# Exploring a minibinder interface with the lactose-specific IIa component

The target is the lactose-specific IIa component of the PTS system, from the Terrabacteria group.

Target sequence: MREEDYQISFEIIATAGDSKGYSMDAICDARKGDFESANEKLKEANQRLLQAHELQTDMIAKEAGGEQVPVNIILIHSQDHLTMANVAEELAEEMILLYKTIADLKTEIEEIKKKI

Starting binder: DEFLIKISGLLIALVAIIKRYSKKLKDADDDDDDDDDLFELLVSLLIFVRMIINQMAFEIRQYKKSQ

In silico complex, binder last:
């Protein structure tokens, strides 16, 4: 039966999707100035991304060991989700740093203005 | 050390996959096999090579973050 063949691919899709969702929410929190929540969500995104990549490694190991892993449209689609989750996590890291830098600069400018 | 173990494992997997698919492609090229079988084998090989390369890239990024 083909159910097990689809389960790992669907799990990658679900886990990568969770990671991407956390990344996008982290960016949103950083834009609002909530850097504690943004960093917590980025940590969750990274954890889901690590899980998705472990599933990919499991598939690679199965194929290398002779357990013919079927290549189907769901497996190929899971690779799209994994790639998008990786990009989103990287972008979220940079966007959080950017928003934090902007917030810190605004604070420093206001402190300087008070001393003039 | 963990990084080198992970990369070495991926390289071993790559070699194993290439060797097994090379044998399958030679067997399929023996005159009685359908061209569709050759195409499916090539696509599968390319997909797994891509997956391994993508996994290596991920491991490199994780290693750089930890340094």
């Amino acid at each position: 039966m083909r159910e097990e063949d689809y389960q790992i691919s669907f799990e990658i899709i679900a886990t990568a999707g969770d990671s991407k969702g956390y990344s996008m929410d982290a960016i949103c929190d950083a834009r609002k100035g909530d850097f504690e929540s943004a960093n917590e969500k980025l940590k969750e995104a990274n954890q889901r991304l690590l899980q998705a990549h472990e599933l990919q490694t499991d598939m690679i190991a199965k194929e290398a060991g002779g357990e013919q892993v079927p290549v189907n449209i769901i497996l190929i689609h899971s690779q799209d989700h994994l790639t998008m989750a990786n990009v989103a996590e990287e972008l979220a890291e940079e966007m959080i740093l950017l928003y934090k830098t902007i917030a810190d600069l605004k604070t420093e400018i206001e402190e300087i203005k008070k001393k003039i | 050390d963990e990084f080198l173990i992970k990369i070495s494992g991926l390289l071993i997997a790559l070699v194993a996959i290439i060797k097994r698919y090379s044998k399958k492609l030679k067997d399929a090229d023996d005159d009685d096999d359908d061209d569709d079988d050759l195409f499916e084998l090539l696509v599968s090989l390319l997909i797994f090579v891509r997956m391994i390369i993508n996994q290596m890239a991920f491991e490199i990024r994780q290693y750089k973050k930890s340094q």

All structures and outcomes here are model predictions, and none has been tested in the laboratory.

## Around the target's Glu90 and Thr57

Problem: What do I52Y, R61H and K65A do to the starting binder?

Solution: They are predicted to be tolerated, without improvement, so the starting design stays. The binder loses salt bridges to the target's Glu89, Glu90 and Glu93. In possible compensation, its His61 hydrogen-bonds to Glu89 and Glu93, and its Arg50 pairs with target Asp80.

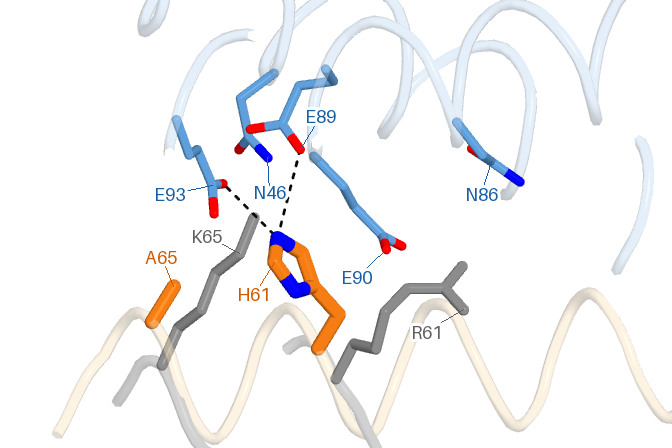
R61H and K65A near target Glu89, Glu90 and Glu93, with old side chains gray, new ones orange and target residues blue. Dashes in these pictures mark polar contacts in a single prediction; only those that persist from model to model count as bonds in the text.

Problem: How does a variant with R20N, Q55D and F58Y fare?

Solution: The calculation strongly disfavors it. Originally, binder Gln55 hydrogen-bonds to target His53, Gln56 and Thr57, while binder Phe58 rests against Leu49, Leu50 and His53. The variant cannot be placed reliably, so its contacts offer no explanation.

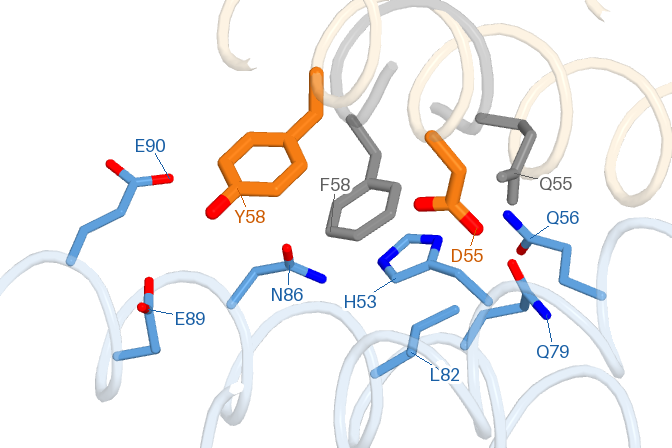
Q55D and F58Y overlaid on the earlier pose, with target His53, Gln56 and Asn86.

Problem: What about R20Y, M51N and I52Y?

Solution: The predicted effect is strongly negative, and the binding position becomes uncertain. Binder Met51 normally nestles among target Gln56, Met59, Ile60 and Gln79. A shorter, polar asparagine may fill that space poorly.

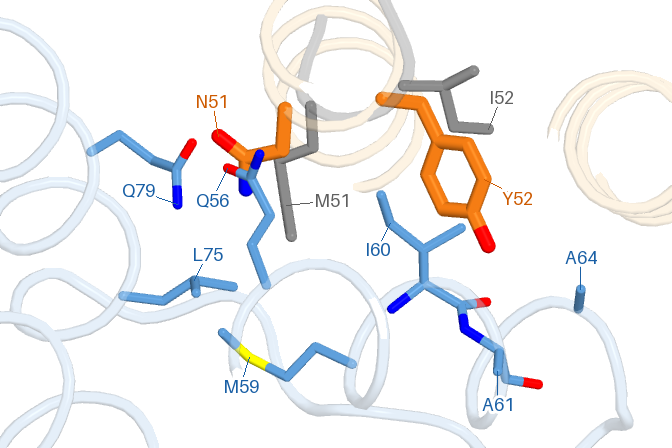
M51N and I52Y overlaid on the earlier pose, with target Gln56, Met59 and Ile60.

Problem: What happens with Q55D, E59Y and I60T?

Solution: This variant is predicted to be highly advantageous and becomes the best design so far. Binder Asp55 keeps glutamine's hydrogen-bond partners and adds the backbone of target Thr57. Binder Tyr59 also bonds to Thr57, whereas Glu59 had no lasting partner. Binder position 60 makes no persistent contact either way. Q55D also appeared in a disfavored variant, so its companions evidently matter.

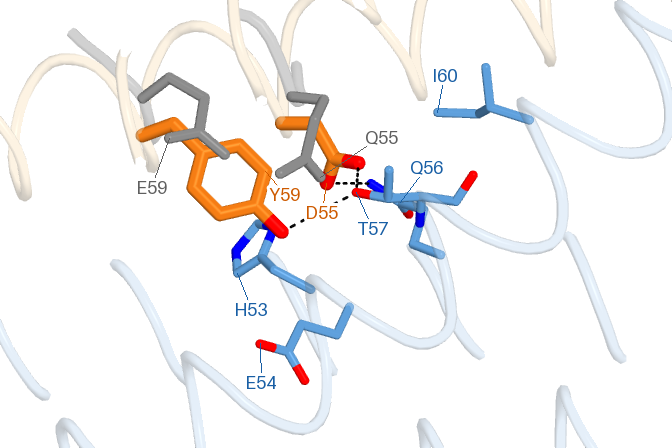
Q55D and E59Y beside target His53, Gln56 and Thr57.

## Around the target's Glu63, Val71 and His53

Problem: With those mutations carried forward, what do A16R, F48R and M51G do?

Solution: They are predicted to be very damaging, leaving no dependable arrangement. Binder Phe48 and Met51 had covered target Ile60, Val69, Val71 and Leu75. Charged arginine and tiny glycine are probably poor partners for this hydrophobic surface.

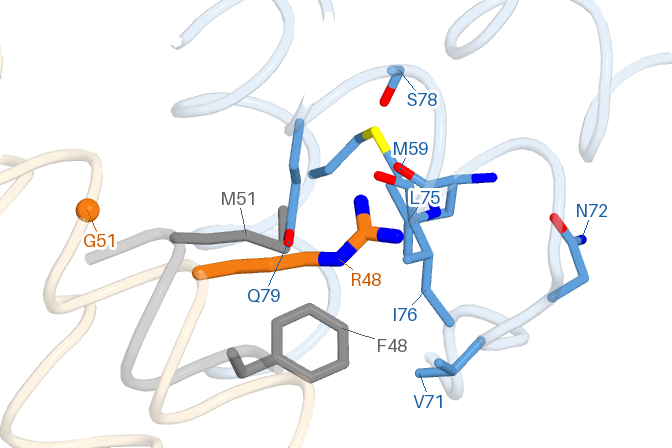
F48R and M51G overlaid on the earlier pose, with target Met59, Val71 and Leu75.

Problem: How do K6Y, F48R and D55T compare with the best design so far?

Solution: They are predicted to destabilize the complex greatly. Binder Arg48 gains a salt bridge to target Glu63 but gives up Ile60 and Val71. Binder Thr55 lacks the bonds to target Thr57, and Tyr6 finds no lasting partner. The new charge pair apparently cannot repay these losses.

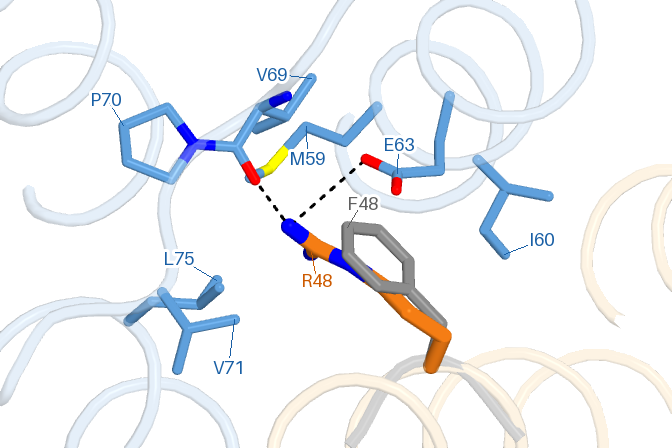
F48R among target Ile60, Glu63, Val69 and Val71.

Problem: What follows from Y21R, R50E and F58Y?

Solution: The calculation heavily disfavors them. Binder Tyr58 preserves the ring's packing, and Arg21 forms a salt bridge to target Glu63 in place of tyrosine's contacts. The likelier culprit is R50E, which breaks the salt bridge to target Asp80 and may repel it.

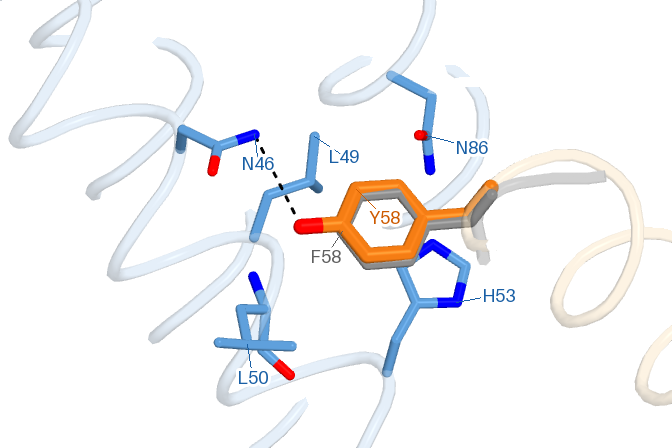
F58Y beside target Leu49, Leu50 and His53.

Problem: How does the binder respond to I17Y, I47M and D55L?

Solution: The predicted effect is sharply negative, with no trustworthy placement. Leucine's side chain cannot reproduce binder Asp55's hydrogen bonds to target His53, Gln56 and Thr57, although replacing two packed isoleucines may also contribute.

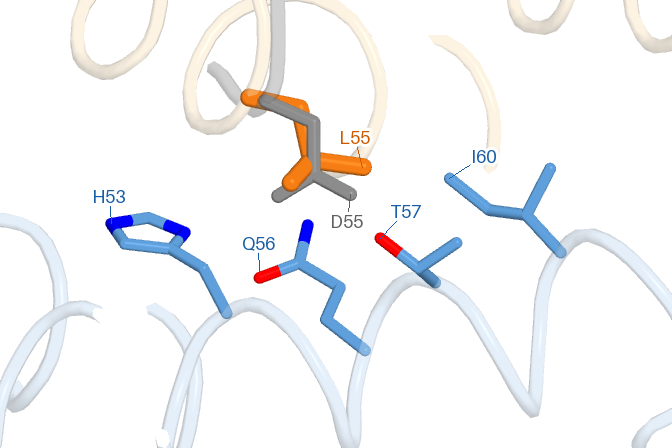
D55L with target His53, Gln56 and Thr57.

Problem: What is the effect of Y21P, K24R and I52E?

Solution: This variant is predicted to be very harmful. Binder Pro21 loses tyrosine's hydrogen bond and packing with target Glu63, and proline may distort the first helix. Binder Arg24 has no steady partner, while Glu52 puts a charge against the target's hydrophobic Ile60.

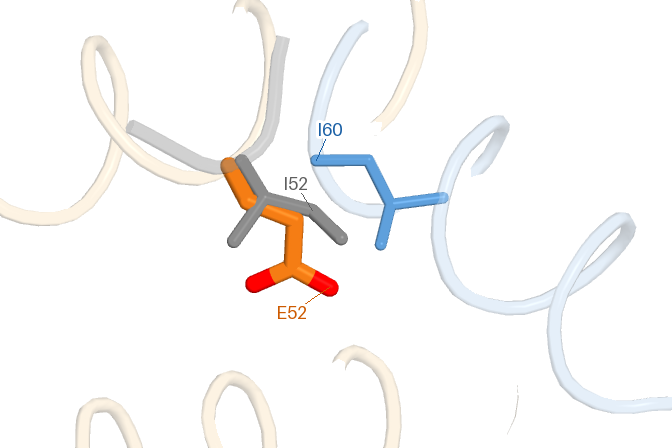
I52E next to target Ile60.

## Around the target's Gln56, Gln79 and Asn86

Problem: Where do K6R, N54Q and Q62F lead?

Solution: They are strongly disfavored by the calculation. Binder Lys6 and Asn54 only grazed the target, while Gln62 made a hydrogen bond to target Asn46 that phenylalanine cannot. Without a reliable structure, the cause stays unclear.

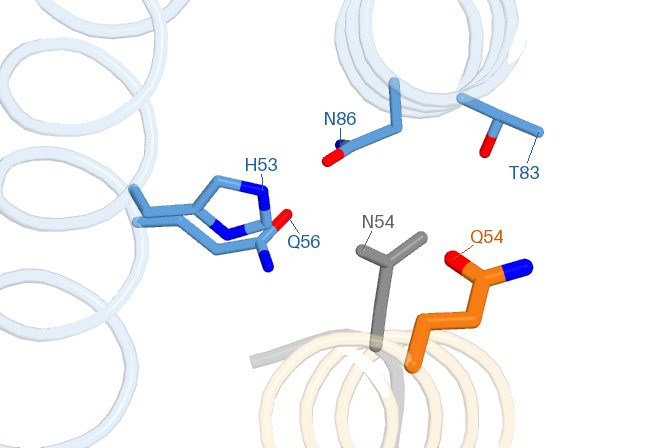
N54Q overlaid on the earlier pose, with target His53, Gln56 and Thr83.

Problem: What comes of A16E, M51I and R61H?

Solution: They are predicted to be severely damaging, and no convincing arrangement emerges. Branched isoleucine may not fit where flexible binder Met51 reaches target Leu75 and Gln79. Binder Arg61's salt bridges are also at stake, though R61H was tolerated in an earlier combination.

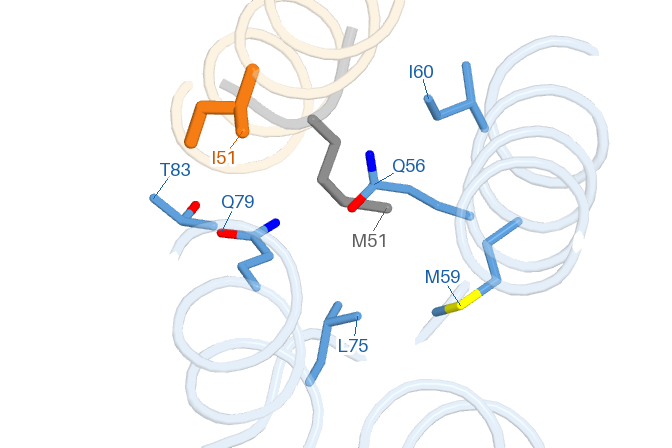
M51I overlaid on the earlier pose, with target Ile60, Leu75 and Gln79.

Problem: How do I47Y, F48I and D55Y fare together?

Solution: They are predicted to destabilize the complex substantially. Binder Tyr47 gains a hydrogen bond to target Gln56, but Ile48 merely brushes target Ile60, losing phenylalanine's broad coverage. Binder Tyr55 leans on target His53 without aspartate's hydrogen bonds. These losses probably outweigh the gain.

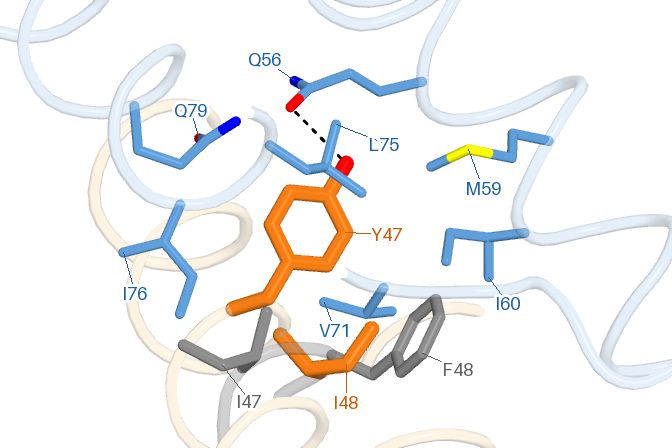
I47Y and F48I with target Gln56, Ile60 and Val71.

Problem: What about S44D, N54D and F58Y?

Solution: The calculation disfavors them by a wide margin and cannot settle the binder's position. Binder Ser44 and Asn54 made only glancing contacts, with target Val71 and around Gln56 respectively. Partly burying new charges there could be costly, but this is conjecture.

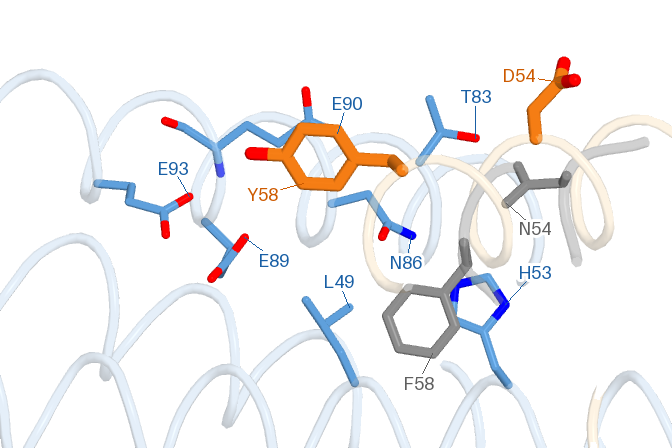
F58Y and N54D overlaid on the earlier pose, with target Leu49, His53 and Thr83.

Problem: What do A16S, Y59I and R61A change?

Solution: The predicted effect is strongly negative, and the new contacts are uncertain. Isoleucine cannot supply binder Tyr59's hydrogen bond to target Thr57, nor can alanine replace binder Arg61's links to target Asn86, Glu89 and Glu90. Either loss could matter.

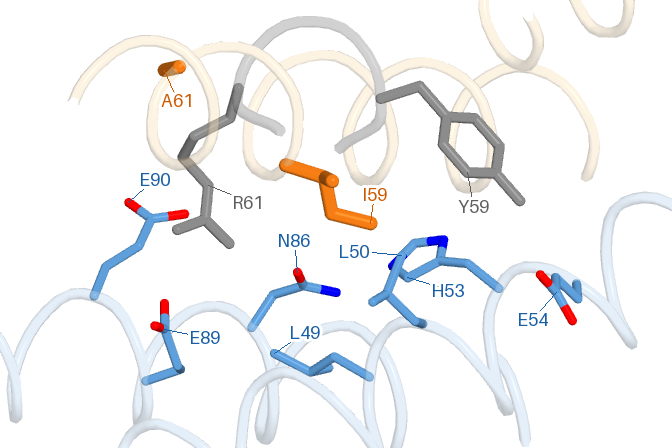
Y59I and R61A overlaid on the earlier pose, with target His53, Asn86, Glu89 and Glu90.

Problem: How does a variant with M51T, I52L and Y59E compare?

Solution: It is predicted to be highly harmful and lacks a well-defined binding position. Threonine probably falls short of binder Met51's packing partners. Y59E also restores a glutamate one helical turn from the binder's Asp55, where the charges might repel.

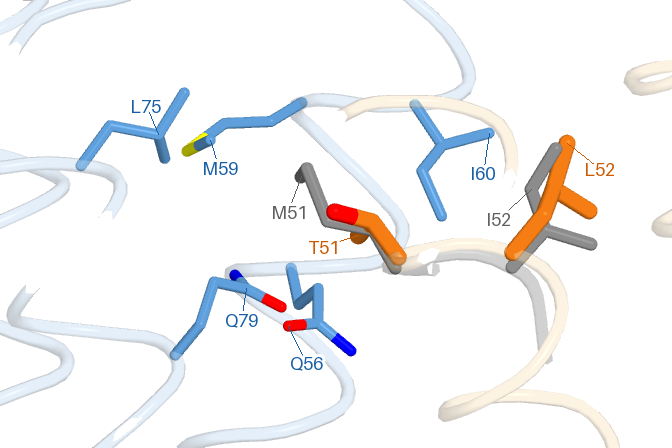
M51T and I52L with target Gln56, Ile60 and Leu75.

Problem: What happens with A16I, D37V and N54S?

Solution: These mutations are predicted to be helpful and are kept. Binder Ser54 hydrogen-bonds to target Gln56, which Asn54 only skimmed. Binder Ile16 offers target Ala64 a larger hydrophobic side chain, while position 37 still makes no lasting contact. Binder Phe3 and Arg20 lose some packing, and no single mutation can take the credit.

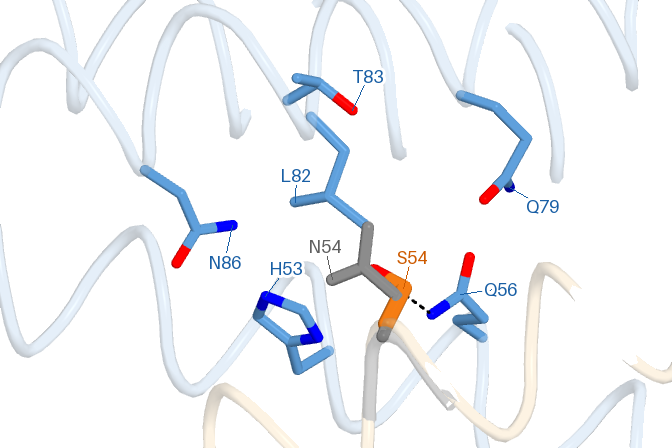
N54S near target His53, Gln56 and Thr83.

## The whole interface

The best design overall combines A16I, D37V, N54S, Q55D, E59Y and I60T, and the calculation strongly favors it over the start.

Final binder: DEFLIKISGLLIALVIIIKRYSKKLKDADDDDDDDDVLFELLVSLLIFVRMIISDMAFYTRQYKKSQ

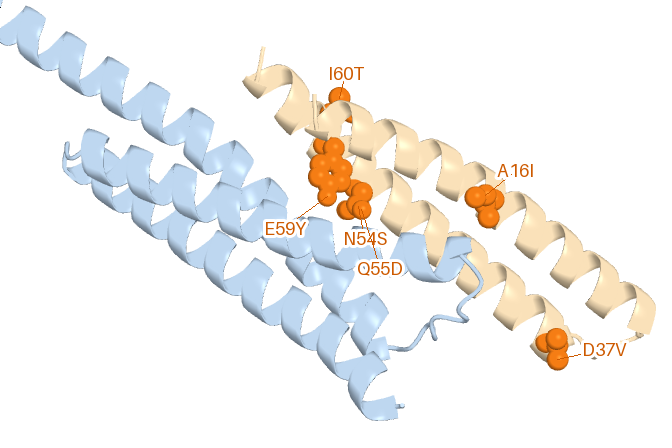
The final complex, with the target pale blue, the binder pale orange and side chains that differ from the start as orange spheres.

Because mutations always came in groups, lessons about single positions are inferences. The predictions favor a hydrophobic center, with binder Ile47, aromatic Phe48, flexible Met51 and Ile52 covering target Ile60, Val69, Val71, Leu75 and Ile76. Alongside, binder Ile16, Ile17, Arg20 and Tyr21 supply packing and hydrogen bonds at target Glu63 and Ala64.

At target His53, Gln56 and Thr57, they favor hydrogen-bonding partners: the binder's compact Ser54 and Asp55, plus Tyr59. Binder Phe58 lays a ring against target Leu49 and Leu50. Positive side chains complement the target's acids, with binder Arg50 facing Asp80, and Arg61 and Lys65 facing Glu89, Glu90 and Glu93, although that pair was replaceable in one variant.

The predictions disfavor combinations that replace binder Phe48 or Met51, strip Asp55 or Tyr59 of hydrogen bonds, reverse Arg50's charge or put proline in the first helix. A new polar contact elsewhere does not appear to make up for those losses.